# Designing a nanobody against a MoaD/ThiS family protein

The target is a MoaD/ThiS family protein from Flavobacteriaceae, a member of a group of small sulfur carriers with a ubiquitin-like fold. The binding site spans a largely hydrophobic strand surface, a neighbouring loop and the C-terminal tail.

Target sequence: MEITILTFGILSDLLEKEEFQVQLTPEMNVLNFKQYLLENFSKLNGYSNFSVAINETYASDDTIIKEKDIIALIPPVSGG

Starting nanobody sequence: EVQLVESGGGLVQAGGSLRLSCVASGIIIEGKLMAWYRQPPGNERDWVATILEGRTHYADSVKGRFTVSRDNAKNTLYLQMNSLEPEDTATYYCWDLRNRIWGQGTLVTVSS

Residues are numbered sequentially along each chain, not by an antibody scheme. All structures here are computed, and every statement about binding is a prediction from a modelled interface, not a measurement.

At the start, the binder's CDR1 meets target Phe8 and Glu56, while CDR2 extends from target Glu56 and Tyr58 to the tail. CDR3 and framework Trp47 lie over the strands. Each trial mutates the running best, initially this design, and is compared with it.

Trial 1. Binder Lys32 in CDR1 rests against target Glu56, and binder Arg55 in CDR2 against target Tyr58. What does K32W+R55N do? Result: Predicted affinity falls sharply, and the starting design stays. The variant cannot be placed reliably on the target. The bulk of tryptophan, the loss of arginine's long side chain, or both could be responsible.

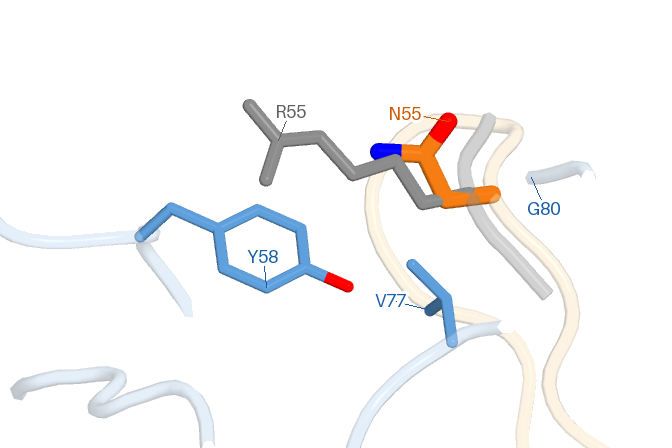
R55N near target Tyr58, Val77 and Gly80, with the old side chain gray, the new one orange and target residues blue. Throughout, dashed lines are the polar contacts of just the one model drawn; the text goes by what most predictions agree on, which may be fewer bonds.

Trial 2. Binder Thr56 in CDR2 only grazes target Val77 and Ser78. How does T56Q fare? Result: It is predicted to bind better and becomes the running best. Gln56 merely brushes target Val77, while binder Thr50 gains a contact with target Ile74. The glutamine's own contacts do not explain the gain, which may reflect a small shift in how CDR2 sits.

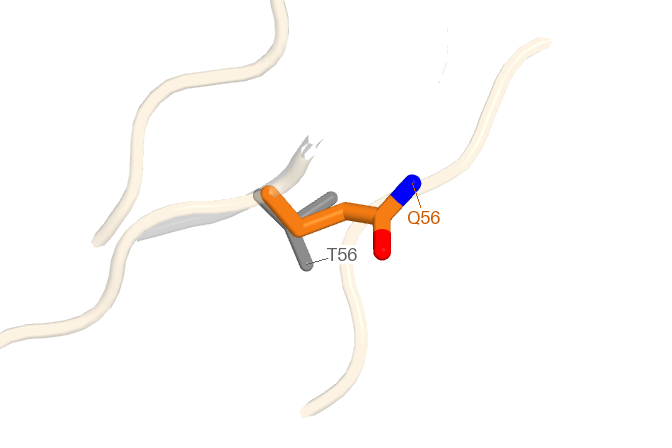
T56Q, with no target residue close enough to be drawn.

Trial 3. Binder Lys32 lies against target Glu56. What happens when K32I removes its positive charge? Result: Predicted affinity is essentially unchanged, and lysine stays. Ile32 still touches target Glu56, although binder Leu33 loses its packing against that residue. The lysine's charge therefore seems to add little.

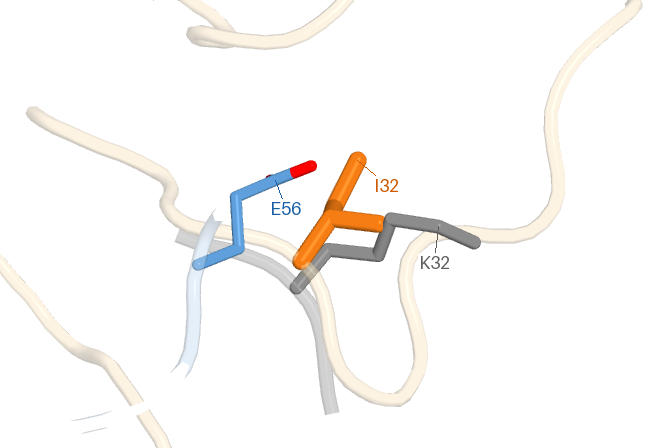
K32I beside target Glu56.

Trial 4. Binder Thr50 in CDR2 now touches target Ile74. What follows from T50D? Result: The mutation is expected to hurt badly and is dropped. No dependable model of the complex emerges. A likely reason is that aspartate must shed water to sit beside isoleucine, which offers its charge no compensating partner.

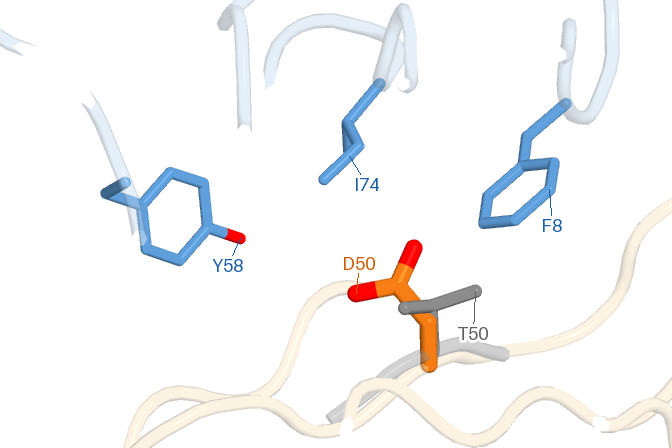
T50D with target Phe8, Tyr58 and Ile74.

Trial 5. Binder Arg100 in CDR3 forms a salt bridge with target Glu19. How does R100Q compare? Result: It is predicted to bind worse, so arginine is retained. Gln100 only skims target Glu19 and Ile70, and binder Thr50 loses its contact with target Ile74. A shorter, neutral amide probably cannot replace the charge pairing.

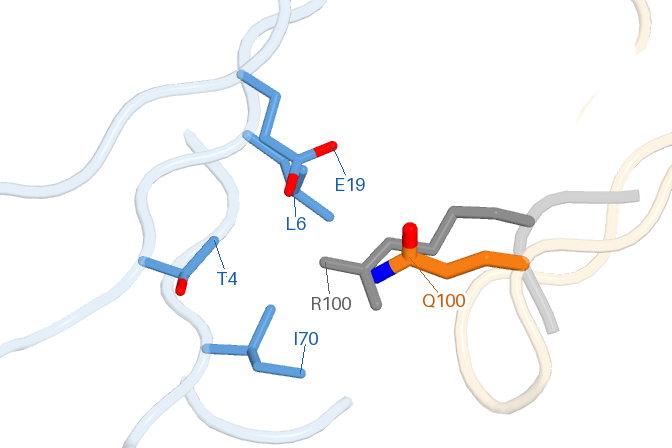
R100Q with target Thr4, Leu6, Glu19 and Ile70.

Trial 6. In CDR2, binder Glu53 leans on target Tyr58 and hydrogen-bonds to its backbone, while the binder's own Tyr58 scarcely reaches target Ser78. What does E53Q+Y58H do? Result: Predicted affinity rises, and both mutations enter the running best. Gln53 has only glancing contact with target Glu56, Thr57 and Tyr58. His58, however, sits against target Ser78 with backbone and side-chain hydrogen bonds, and binder His57 gains contact with target Pro76. A firmer hold on the tail plausibly outweighs the lost bond, though neither mutation is tested alone.

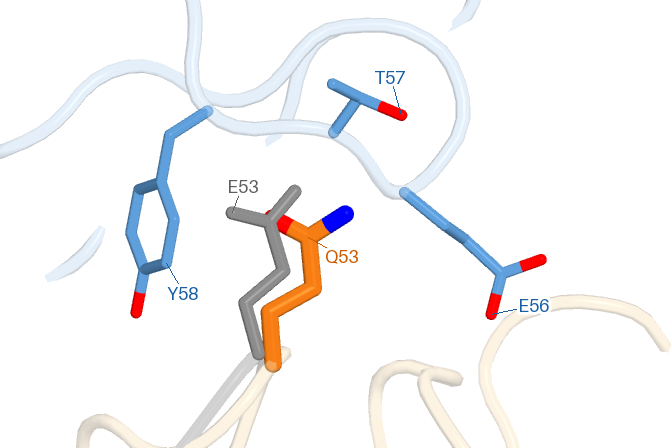
E53Q with target Glu56, Thr57 and Tyr58.

Trial 7. Binder Leu52 in CDR2 nestles against target Glu56 and Tyr58, with a backbone hydrogen bond to the tyrosine. What is the effect of L52H? Result: The variant is predicted to bind far worse and is set aside. Its placement on the target is uncertain. Leucine's flexible, nonpolar side chain may fit this loop in a way that a flat, polar ring cannot.

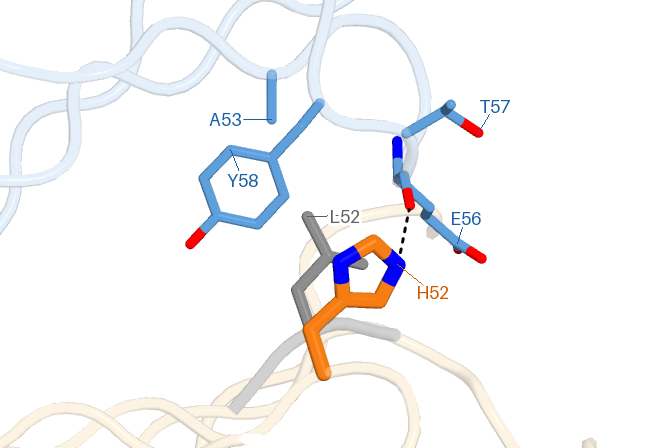
L52H with target Ala53, Glu56, Thr57 and Tyr58.

Trial 8. Binder Ile28 in CDR1 has no lasting target contact, while binder Arg98 in CDR3 forms a salt bridge with target Glu56 in the running best. How does I28S+R98E fare? Result: The pair is expected to help and is carried forward. Ser28 also makes no steady contact, and Glu98 puts a negative charge near target Glu56. These contacts do not explain the gain, since trading attraction for repulsion should be costly. Neither mutation can be credited separately.

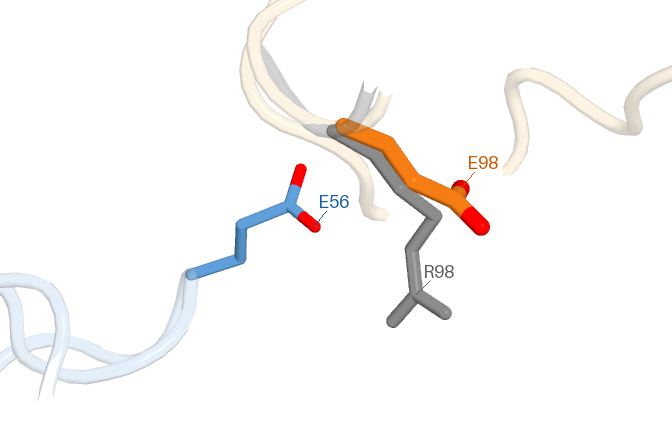
R98E beside target Glu56.

Trial 9. Binder Leu33 in CDR1 packs against target Phe8 and Glu56 and makes a backbone hydrogen bond to the glutamate. What does L33F bring? Result: Predicted affinity falls steeply, and leucine stays. Phe33 keeps those contacts and also reaches target Ala72 and Ile74. Elsewhere, binder Thr50 trades target Ile74 for Phe8, and binder Leu52 gains target Thr57. Binder Lys32 loses target Glu56, and binder Arg55 loses a contact it has acquired with target Val77. The larger ring probably displaces its neighbours, so extra contacts at one position need not mean a better fit.

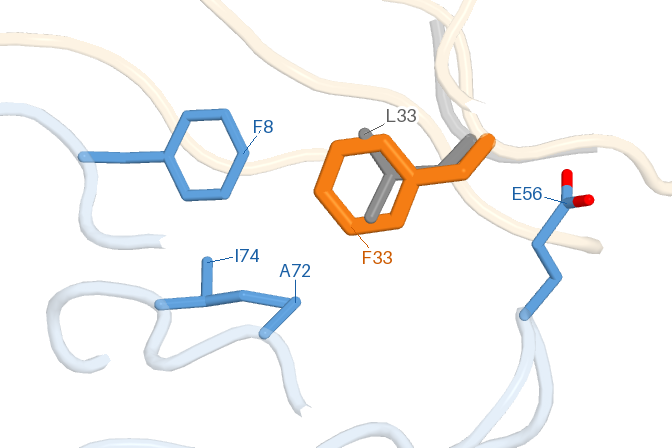
L33F with target Phe8, Glu56, Ala72 and Ile74.

Trial 10. Binder Gln56 now makes backbone-to-backbone hydrogen bonds with target Ser78 and Gly79 and rests on the glycine, while binder Arg100 pairs with target Glu19. What happens with Q56R+R100S? Result: This design is predicted to bind much worse and is discarded. Arg56 still touches target Gly79 but keeps only the bond to Ser78, and Ser100 has no stable contact. Binder Lys32 and His57 lose target Glu56 and Pro76, respectively. Given trial 5, the missing salt bridge probably contributes, though Q56R may add to the loss.

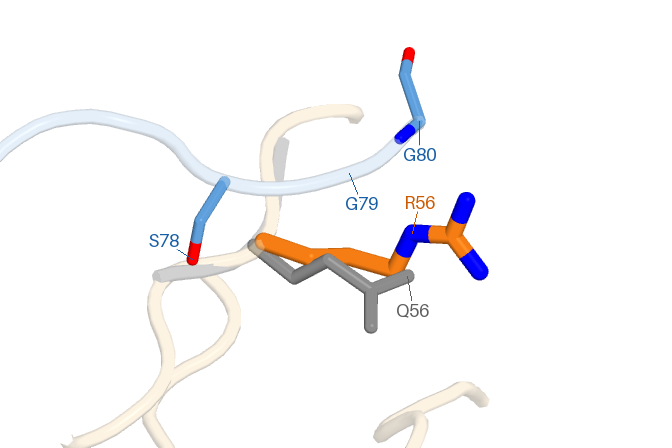
Q56R with target Ser78, Gly79 and Gly80.

Trial 11. Binder Lys32 touches target Glu56, and binder Arg55 lies along target Tyr58 and Val77. How does K32S+R55G compare? Result: Predicted affinity falls a long way, leaving the running best unchanged. Modelling finds no trustworthy bound arrangement. Since position 32 tolerates isoleucine and both variants lacking Arg55 fare poorly, the arginine is the likelier cause, but it is never mutated alone.

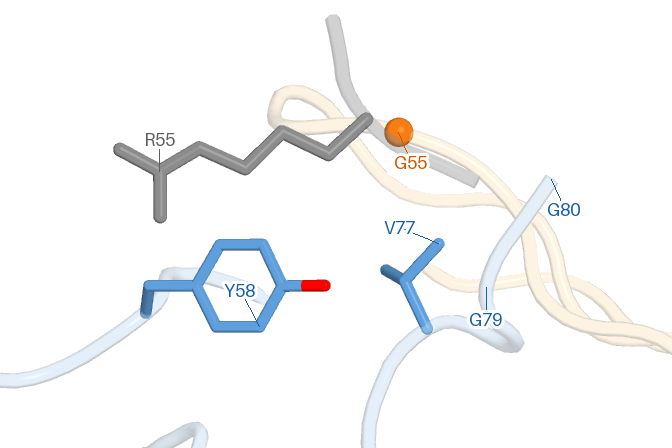
R55G with target Tyr58, Val77, Gly79 and Gly80.

Trial 12. Binder Leu33 spans target Phe8 and Glu56. What does the small, polar side chain of L33S do? Result: It is expected to hurt severely and is not kept. The new contacts cannot be assigned with confidence. Serine probably leaves the hydrophobic surface around target Phe8 poorly covered.

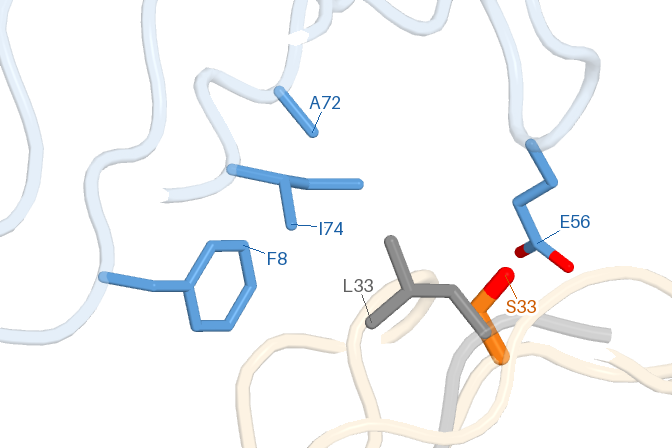
L33S with target Phe8, Glu56, Ala72 and Ile74.

Trial 13. Binder Leu52 sits against target Glu56 and Tyr58, and binder Gln56 bonds to the backbone of target Ser78 and Gly79. What comes of L52F+Q56T? Result: The pair is predicted to bind far worse and is dropped. No convincing complex is found. Q56T reverses the favorable mutation of trial 2, and phenylalanine, like histidine, may be the wrong shape for position 52. Their shares of the loss cannot be separated.

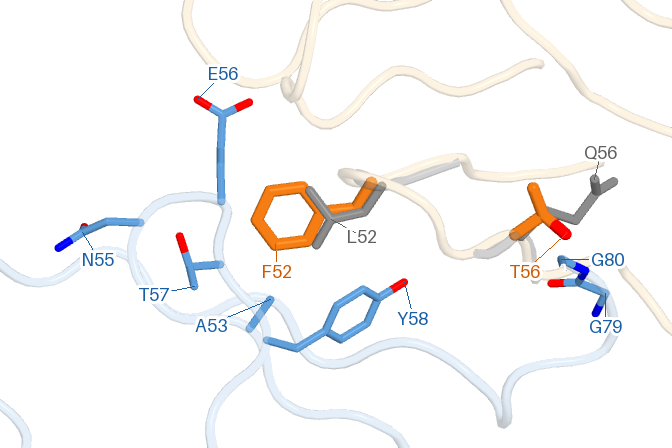
L52F+Q56T laid onto the earlier design's pose, with target Ala53, Asn55, Glu56, Thr57, Tyr58, Gly79 and Gly80.

Trial 14. Asparagine is close in size to binder Leu33, which contacts target Phe8 and Glu56. How does L33N fare? Result: Predicted affinity falls heavily, so leucine remains. The binding geometry is unresolved. Together with trials 9 and 12, this suggests that the position needs both moderate size and nonpolar character.

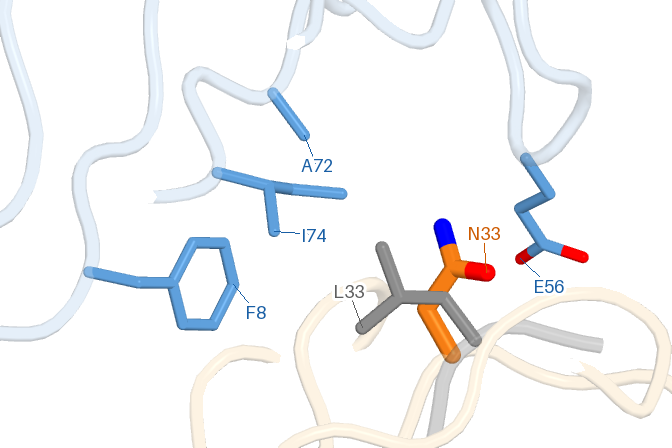
L33N with target Phe8, Glu56, Ala72 and Ile74.

Trial 15. Binder His57 in CDR2 touches target Tyr58, Ile74, Pro76 and Val77, and hydrogen-bonds to that tyrosine and to the backbone of target Pro75 and Val77. What does H57W do? Result: It is expected to hurt greatly, and histidine stays. The variant has no reliable position on the target. Tryptophan is probably too large here, and its ring cannot both donate and accept hydrogen bonds as histidine's can.

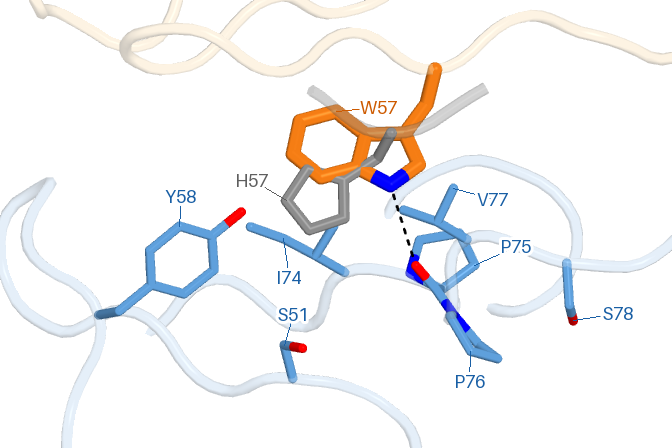
H57W with target Ser51, Tyr58 and Ile74 through Ser78.

Trial 16. Binder Leu33 meets target Phe8 and Glu56, while binder His57 links target Tyr58 to the tail. What is the effect of L33Y+H57I? Result: The design is predicted to bind much worse and is not adopted. Its interface cannot be modelled with confidence. Tyrosine may crowd position 33 as phenylalanine seems to, and isoleucine cannot form side-chain hydrogen bonds. Either or both could account for the loss.

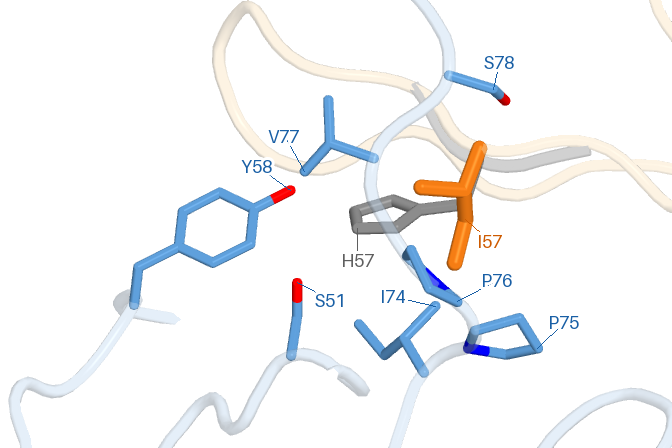
H57I laid onto the earlier design's pose, with target Ser51, Tyr58 and Ile74 through Ser78.

The best design overall comes from trial 8 and carries I28S+E53Q+T56Q+Y58H+R98E. It is predicted to bind far better than the start, and its interface is modelled with confidence.

Final sequence: EVQLVESGGGLVQAGGSLRLSCVASGISIEGKLMAWYRQPPGNERDWVATILQGRQHHADSVKGRFTVSRDNAKNTLYLQMNSLEPEDTATYYCWDLENRIWGQGTLVTVSS

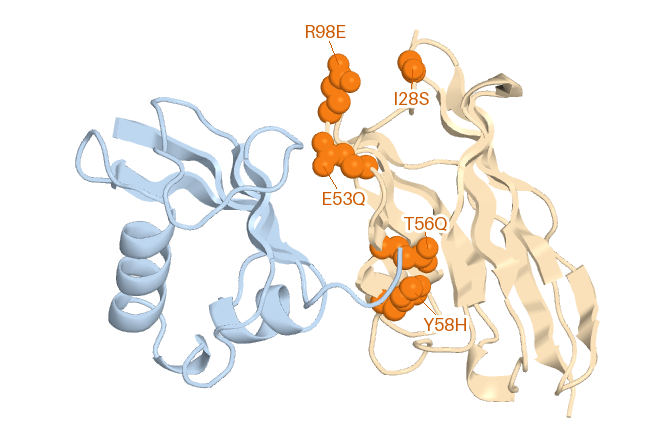
The final complex, with the target pale blue, the binder pale orange and side chains that differ from the start as orange spheres.

Against this target, the predictions favor medium-sized aliphatic side chains at the centre: binder Leu33 on target Phe8 and Glu56, and binder Leu52 on target Glu56 and Tyr58. Uncharged binder Thr50 suits target Ile74. Binder Trp47 and Trp95 also cover target Phe8, and binder Leu97 meets target Leu6, though these positions are untested.

Along the tail, the predictions favor hydrogen bonding from CDR2, through a compact His57, the backbone of Gln56 and probably His58. They also favor binder Arg100 opposite target Glu19 and, less certainly, the long side chain of binder Arg55 across target Tyr58 and Val77. Binder position 32 accepts lysine or isoleucine.

The binder changes they disfavor are aromatic or polar residues at 33, rings at 52, a negative charge at 50, a bulky replacement for His57 and the loss of the positive charge at 100.